# Fitting a minibinder to a mitochondrial rRNA methyltransferase

A tryptophan set in a loop is the most distinctive residue of this site on mitochondrial rRNA methyltransferase 2 from Agaricomycetes. Nearby, target helices mix nonpolar and acidic side chains. The binder is an 83-residue protein with three helices.

Target sequence: MPFRPTPVVSKGKKSPPSSKQWLSRHFEDPYVRQRLSHPHNYRSRSAFKLLELDDKYTRFLRRPDVRAVVDLGAAPGGWSQVVAAFMGWRDGPEVIGVKEQKKTGFQVESEDDSWGLRQVREGEIPADGSWSTGTTLPEEGGEDRGRGIVVAVDKLRMQPIAGVHSIAMDFLSPEAGALVQEILKAKANSEGKADIILSDMAANTSGNKIRDSQSSLDICEAVWIFASQHLRTAESIGRKRGGVLLLKHFAHPLLQDFRKDFLNPNFQDVLYVKPDASRAESSEGYWLCMGFKGVQA

Starting binder: DDEAEVIAELLKALQKMLAIRRKAFDDPDSFSDREFKRFRRKLRKVLHRFRDYQHSNKEIKRLFKRLKEFRDFLDDQIEARRR

Predicted complex (target, then binder):
């Protein structure tokens, strides 16, 4: 490119977009990145799936005892943004499209928003989502002081998010697991384990249906083995449905066997959940696994 | 408990096999023929070491089935590299 070079080497809209080029170009465009960083814009549309799942199914991300969350396959960070906001690292209510008021809006009386919220009573600290009844938010000025931490793990780097520690590693590497434990020990709890592990990972599509199904199973098994090592138990948390794994999968008999063999025995509840944002004909779904028992003999 | 220790060892082996297969799918040249043979040898040792447990517990039986499928995968990789 020798010619008159050109003072600005940034010239050159080169080729028409393909879907891969569109996504890559879209996320690297400064204007798009700026919009995605805005409080009302998440980096990925999958963030809305997580918001929906949390709202419909026990509000598991909003429990006051949630202080350690691991987001596997996190880049570009949409799910990490949702979790960090729930944990108070940004102006969560506005970012999350909160359906209830933030400050002191909570009424213990409105009957638990999920089951298992029993009778707690008036004189005690409410069990879960009612945590804020006596705790008006502190007016300490800074809104960047949340609770706990999110550890985001992906081979790809992602832009920083307040309250999120990113690890640019394959989560299957022993180094990634050790680093996750080290970070959680420093910032969250003495076990160095997560209260919640999230995975929205999918296998790369090869076009071969058998290979794609096997790769999907491999990811699910890998995530579960990671969770078996790094997830806190319900007993350790002190809550029956504590210790949560949210795991993406695609419908297939092999994955149904996986659920029966590895998830059902090790969690109090395993729910199949499908966000409305997913098409009904899509085989995509999630298992919400709650109440981790620990890996038993 | 012996079964708990067997499960833990089988899970470690499975984790390694999952990582190996993921790398091999991402980059067909990620491992040499010698490396695949080494992986197969290690997997065969694990399966042999705990073979008396493979029917004693449903979870162990399932882990054995999965690890045998990975043995077949490794065999296929080695065979494909013979030309």
């Amino acid at each position: 490119m020798p010619f008159r070079p050109t003072p600005v080497v940034s010239k050159g809209k080169k080729s028409p977009p393909s879907s891969k080029q569109w996504l890559s170009r879209h996320f690297e465009d400064p204007y798009v990145r700026q919009r995605l960083s805005h409080p009302h814009n998440y980096r990925s549309r999958s963030a809305f799936k997580l918001l929906e799942l949390d709202d419909k199914y026990t509000r598991f991300l909003r429990r006051p005892d949630v202080r350690a969350v691991v987001d596997l396959g996190a880049a570009p960070g949409g799910w990490s943004q949702v979790v960090a906001a729930f944990m108070g690292w940004r102006d969560g209510p506005e970012v999350i499209g909160v359906k209830e008021q933030k400050k002191t809006g909570f009424q213990v009386e409105s009957e638990d928003d999920s089951w298992g919220l029993r009778q707690v009573r008036e004189g005690e600290i409410p069990a879960d989502g009612s945590w804020s009844t006596g705790t008006t938010l502190p007016e300490e000025g800074g809104e960047d002081r949340g609770r706990g931490i999110v550890v985001a793990v992906d081979k790809l780097r992602m832009q920083p998010i307040a309250g999120v520690h990113s690890i640019a590693m394959d989560f299957l590497s022993p180094e990634a697991g050790a680093l996750v434990q080290e970070i959680l020990k420093a910032k969250a709890n003495s076990e160095g384990k997560a209260d919640i592990i999230l995975s929205d990972m999918a296998a790369n599509t090869s076009g071969n249906k058998i290979r794609d199904s096997q790769s999907s199973l491999d990811i699910c098994e890998a995530v579960w083995i990671f969770a078996s090592q790094h997830l806190r138990t319900a007993e350790s948390i002190g809550r029956k449905r504590g210790g949560v794994l949210l795991l993406k999968h695609f419908a297939h008999p092999l994955l149904q066997d996986f659920r029966k063999d590895f998830l059902n025995p090790n969690f109090q509840d395993v729910l199949y959940v499908k966000p409305d944002a997913s098409r009904a004909e899509s085989s995509e779904g999630y298992w919400l696994c709650m109440g981790f028992k620990g890996v038993q003999a | 408990d012996d079964e708990a220790e067997v499960i833990a060892e089988l899970l470690k082996a499975l984790q390694k096999m999952l990582a190996i297969r993921r790398k091999a799918f991402d980059d067909p040249d990620s491992f040499s023929d010698r490396e695949f043979k080494r992986f197969r040898r290690k997997l065969r040792k694990v399966l042999h070491r705990f073979r008396d447990y493979q029917h004693s517990n449903k979870e162990i039986k399932r882990l054995f089935k999965r690890l045998k499928e990975f043995r077949d995968f490794l065999d296929d990789q080695i065979e494909a590299r013979r030309r």

All structures and outcomes here come from computation, and none was measured in an experiment. Each design makes replacements in the parent, the best binder so far, and is compared with it. Replaced residues always belong to the binder, and they carry forward only when a design becomes the parent.

## Helix 1 and the surface it faces

What does Ala4Lys/Gln15Phe do?

Result: The design is predicted to bind far better and becomes the parent. Gln15 touched target Ile225 and hydrogen-bonded to Gln229, whereas Phe15 nestles among target Phe171, Leu172, Ala222, Ile225 and Phe226. Lys4 makes fuller contact with target Ala297 than alanine did. An aromatic ring plausibly suits the nonpolar patch, though neither replacement is tested alone.

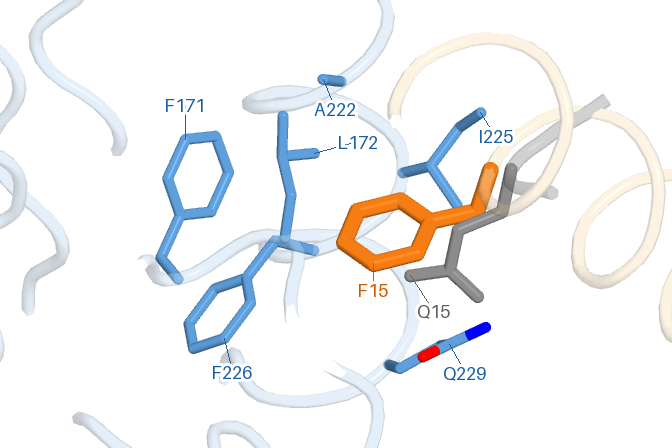
Gln15Phe, with the old side chain in gray, the new in orange, and target Phe171, Leu172, Ala222, Ile225, Phe226 and Gln229 in blue. Only one of the repeated predictions is pictured each time, with dashes for its possible hydrogen bonds; the discussion ignores those that don't recur across predictions.

How does Arg22Tyr fare?

Result: Predicted binding is far worse. Arg22 forms a salt bridge with target Asp170 and rests on Leu172, despite the like charge of Lys155 nearby. The variant cannot be placed reliably, perhaps because neutral tyrosine gives up that charge pairing.

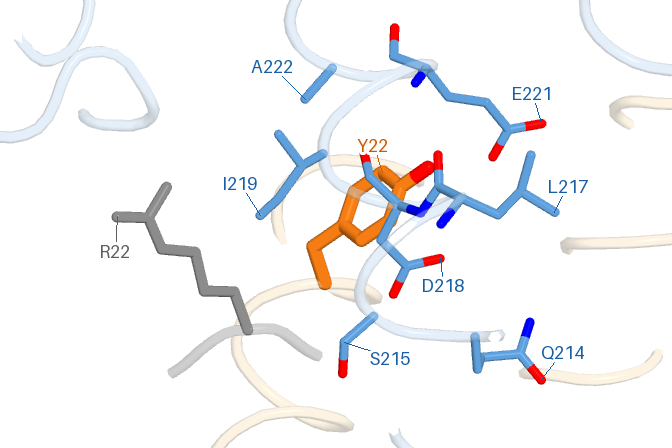
Arg22Tyr overlaid on the parent's pose, with target Gln214, Ser215, Asp218 and Ile219.

What follows from Leu18Val/Asn57Asp?

Result: This pair is predicted to bind far worse. Leu18 lies against target Asp218, Glu221 and Ala222, while Asn57, in a binder loop, only grazes target Ala297. No dependable complex emerges. Valine may be too short, but the added negative charge could also matter.

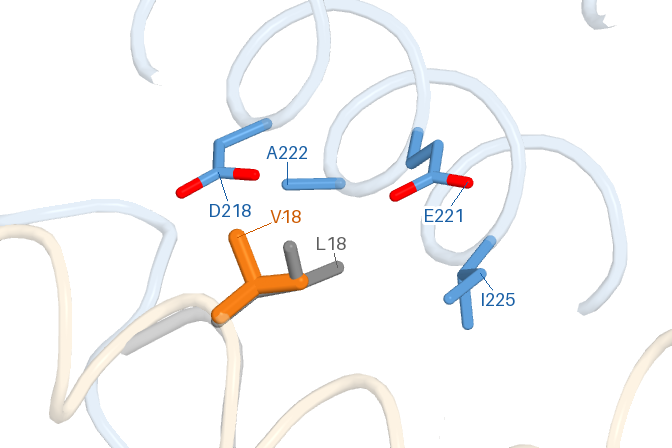
Leu18Val overlaid on the parent's pose, with target Asp218, Glu221, Ala222 and Ile225.

What about Ile7Leu/Phe70Leu?

Result: The prediction is far worse binding, with no clear placement. Ile7 contacts target Ala297, and Phe70, on helix 3, just brushes target Asp218. These modest contacts do not explain so large a loss.

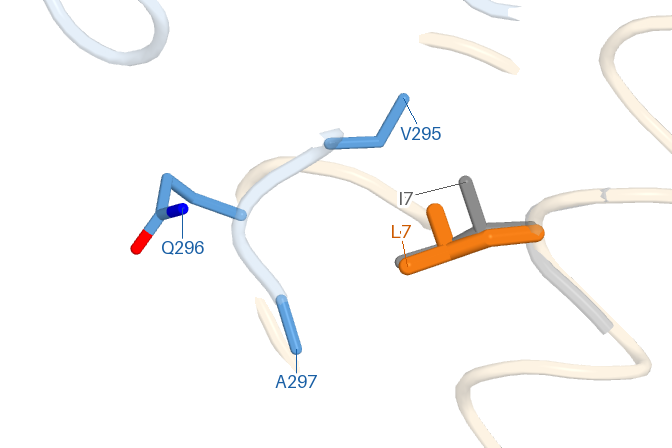
Ile7Leu overlaid on the parent's pose, with target Val295, Gln296 and Ala297.

How does Leu14Phe/Phe25Asp compare with the parent?

Result: It is predicted to bind far worse, and its position is uncertain. In the parent, Leu14 leans on target Ile225, while Phe25 lies against target Arg211 and shares a backbone hydrogen bond with it. Crowding at position 14 or loss of the ring at 25 could be responsible.

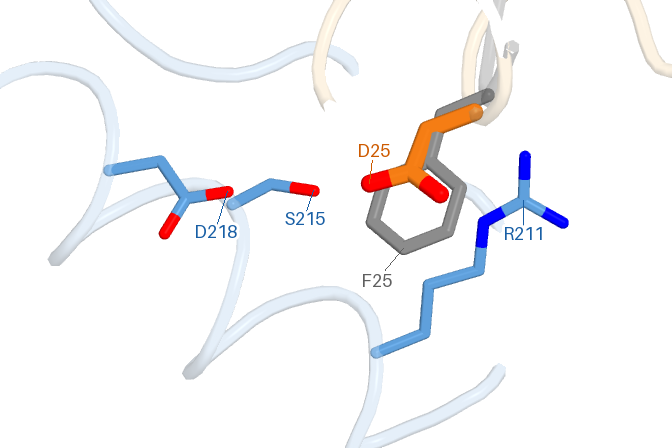
Phe25Asp overlaid on the parent's pose, with target Arg211, Ser215 and Asp218.

What is the effect of Lys12Tyr?

Result: Binding is predicted to be far worse, and no trustworthy arrangement is found. Lys12 has only a glancing contact with target Gln229, so the contacts leave this outcome unexplained.

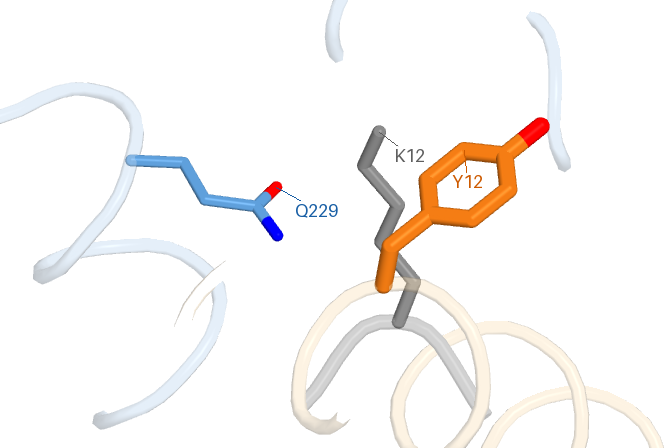
Lys12Tyr overlaid on the parent's pose, with target Gln229.

## Helix 3 and the target's charged residues

What happens with Arg62Asp?

Result: The design is predicted to bind far worse. Arg62, on helix 3, rests against target Asp261 in a salt bridge. The variant has no reliable placement, but aspartate would bring a short, negative side chain toward another acid, making repulsion a likely cause.

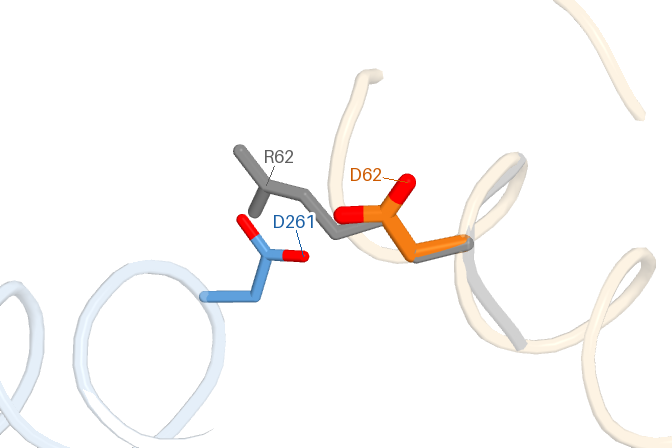
Arg62Asp overlaid on the parent's pose, with target Asp261.

How does Glu59Lys fare?

Result: Predicted to bind far better, this design becomes the parent. Lys59 keeps glutamate's contact with target Phe262 and adds hydrogen bonds to the backbone of Gln296 and Ala297. Elsewhere, binder Arg38 gains a hydrogen bond to the backbone of the target's loop tryptophan, Trp115. The benefit may come from these bonds or from removing a negative charge near target Asp261.

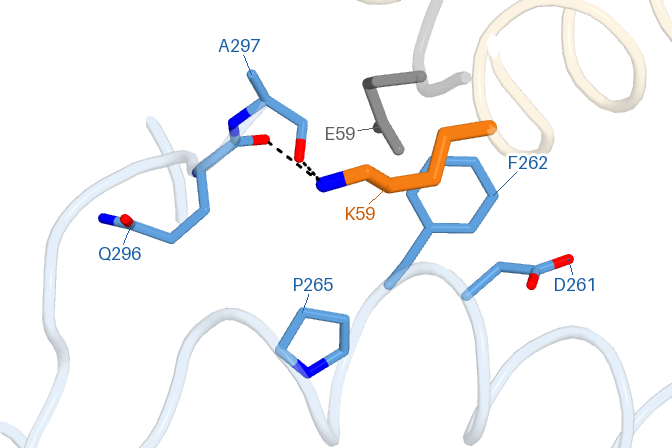
Glu59Lys with target Asp261, Phe262, Gln296 and Ala297.

What does Ala19Ile/Arg66Gly do?

Result: Far worse binding is predicted, without a convincing complex. Arg66, on helix 3, forms salt bridges with target Asp218 and Glu221, which glycine cannot do. Glycine also tends to weaken helices. Ala19 scarcely reaches target Leu172, but added bulk there may contribute too.

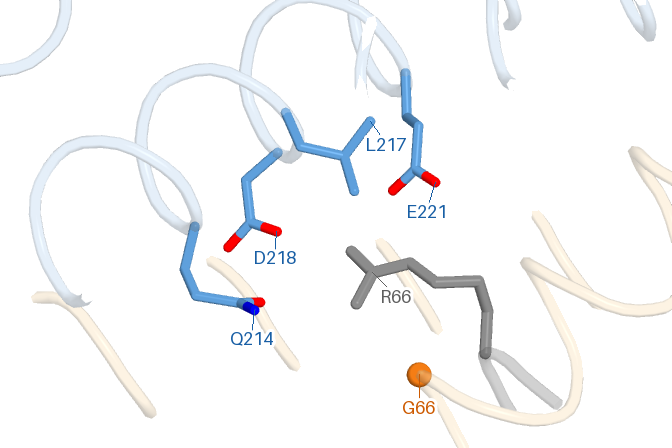
Arg66Gly overlaid on the parent's pose, with target Leu217, Asp218 and Glu221.

What comes of Asp26Glu?

Result: Predicted binding is about the same, so the parent stays. Either acid at this helix 1 position forms a salt bridge with target Lys155, suggesting that the pairing tolerates extra length.

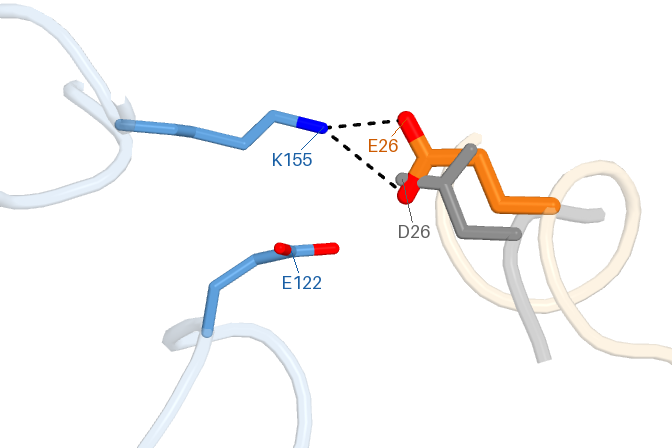
Asp26Glu with target Glu122 and Lys155.

How does Lys42Ile/Arg66Phe compare?

Result: It is predicted to bind far worse and cannot be positioned with confidence. Lys42, on helix 2, lies along target Ser114 and Trp115, which isoleucine may not reach. Phenylalanine cannot reproduce Arg66's pairing with target Asp218 and Glu221. Either replacement could account for the loss.

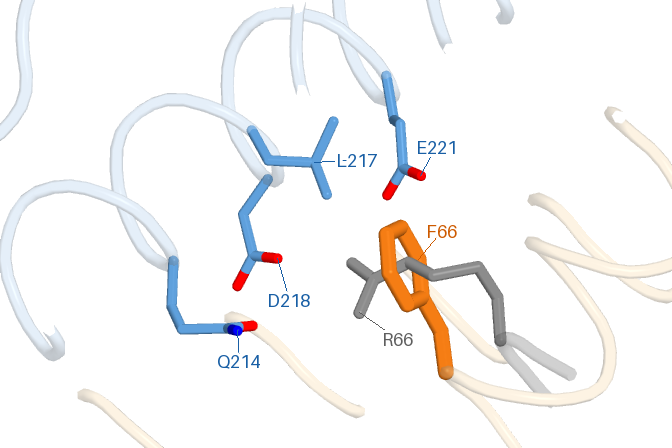
Arg66Phe overlaid on the parent's pose, with target Leu217, Asp218 and Glu221.

What about Leu18Lys/Arg66Gln?

Result: This design is also predicted to bind far worse, with its placement unresolved. Lysine puts a charge where Leu18 fits against target Asp218, Glu221 and Ala222, and glutamine removes the charge at 66. Arg66 looks important, although every design replacing it carries another change.

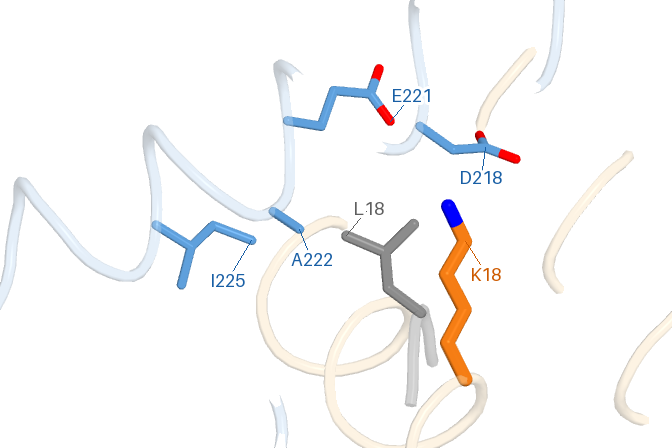
Leu18Lys with target Asp218, Glu221, Ala222 and Ile225.

What follows from Asp26Glu/Arg62Trp?

Result: The design is predicted to bind about as well as the parent, which is retained. Glu26 preserves the salt bridge to target Lys155. Trp62 loses arginine's bridge to target Asp261, but still touches Asp257, Phe258 and Phe262 and adds a hydrogen bond to Glu221. Position 62 apparently does not require a positive charge.

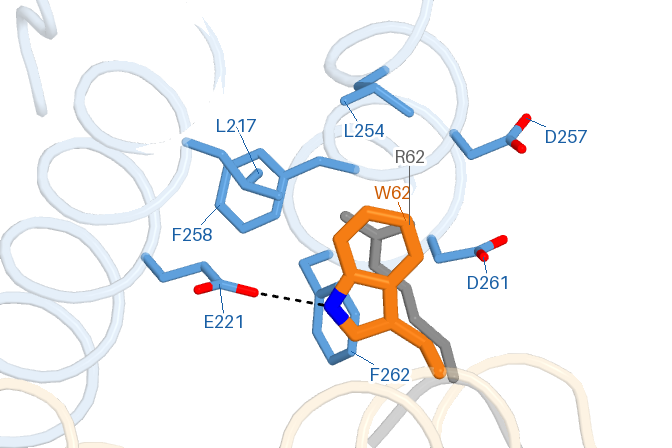
Arg62Trp with target Glu221, Asp257, Phe258, Asp261 and Phe262.

What is the effect of Leu11Gln/Lys59His?

Result: Predicted binding is essentially unchanged, and the parent stays. Gln11 keeps leucine's contact with target Ile225 and adds hydrogen bonds to Trp224 and Ser228. His59 remains on target Phe262 but loses the bonds to Gln296 and Ala297. The changes may offset each other, or avoiding an acid at 59 may matter more than those bonds.

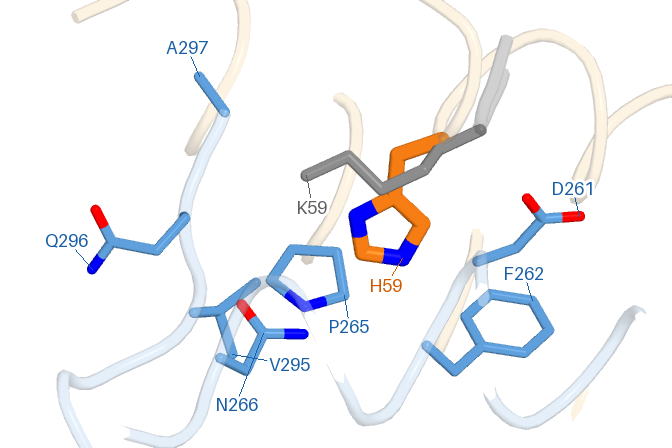
Lys59His with target Asp261, Phe262, Gln296 and Ala297.

## The tryptophan loop and the neighbouring helices

How does Lys12Tyr/Leu18Met fare?

Result: The pair is predicted to bind worse. Met18 touches target Glu221 and Ala222 but loses leucine's contact with Asp218, while position 12 now skims target Trp115 instead of Gln229. Binder Lys16 loses its contact with target Leu117, and binder Arg38 its bond to Trp115. A looser hold on the loop may contribute, but neither replacement can be singled out.

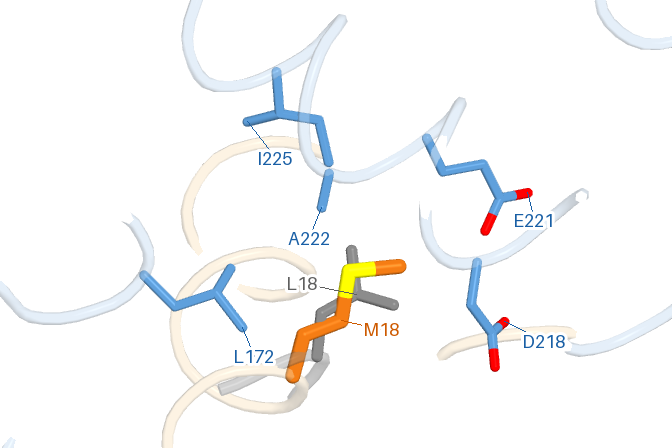
Leu18Met with target Leu172, Asp218, Glu221 and Ala222.

What does Arg38Met/Leu43Phe do?

Result: Worse binding is predicted for these helix 2 replacements. Met38 only brushes target Ser114 and Trp115, without arginine's hydrogen bond to the Trp115 backbone. Position 43 hardly meets that tryptophan before or after. The missing bond is a plausible cause, though it is not tested separately.

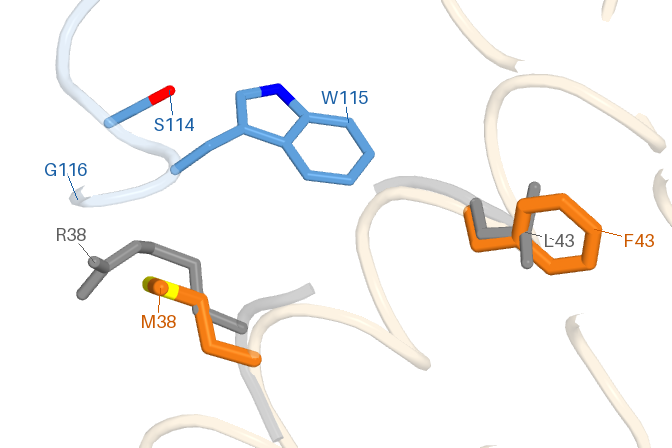
Arg38Met/Leu43Phe with target Ser114, Trp115 and Gly116.

What happens with Leu18Ile/Arg62Tyr?

Result: The design is predicted to bind better and becomes the parent. Ile18 retains leucine's contacts and also reaches target Leu172. Tyr62 trades the salt bridge with target Asp261 for a hydrogen bond to Glu221, and lies against Glu221, Leu254, Asp257, Phe258 and Phe262. Binder Met17 gains contact with target Trp115, while binder Lys4 and Ile7 lose theirs with Ala297. A closer fit at either replaced position could explain the gain.

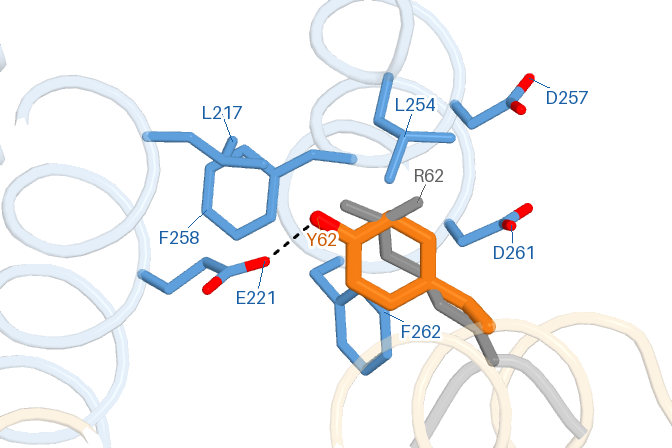
Arg62Tyr with target Glu221, Leu254, Asp257, Phe258, Asp261 and Phe262.

## The whole interface

The best design overall carries Ala4Lys/Gln15Phe/Leu18Ile/Glu59Lys/Arg62Tyr. It is predicted to bind far better than the starting binder, and its interface is modelled with confidence.

Final binder: DDEKEVIAELLKALFKMIAIRRKAFDDPDSFSDREFKRFRRKLRKVLHRFRDYQHSNKKIKYLFKRLKEFRDFLDDQIEARRR

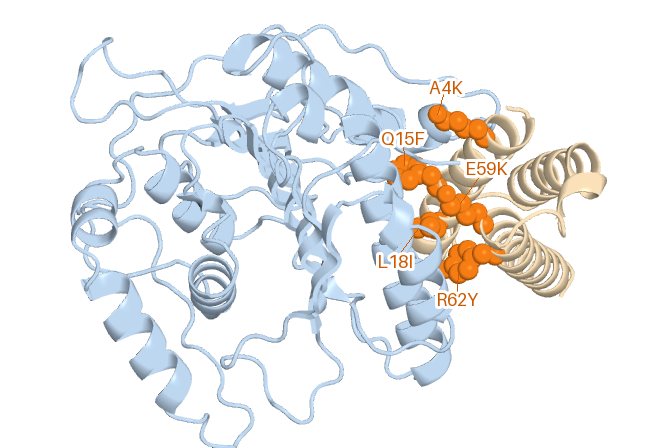
The final complex, with the target in pale blue, the binder in pale orange and side chains that differ from the start as orange spheres.

On helix 1, the predictions favor a nonpolar face against target Leu172, Ala222 and Ile225: leucine at binder position 14, phenylalanine at 15, and isoleucine or leucine at 18. Complementary charges border it, with binder Arg21 meeting target Asp218, binder Arg22 meeting Asp170, and either acid at 26 meeting Lys155.

On helix 3, they favor lysine over glutamate at 59, arginine at 66 for target Asp218 and Glu221, and a large side chain at 62 that combines packing with a polar contact, as tyrosine does. At the loop, they favor surrounding target Trp115 with binder residues such as Met17, Ile20, Phe39 and Lys42, while Arg38 bonds to its backbone.

Single replacements argue against an acid at 59 or 62 and against tyrosine at 12 or 22. With less certainty, because the changes come in pairs, the predictions also discourage giving up Phe25, Arg38 or Arg66, or placing valine, methionine or lysine at 18.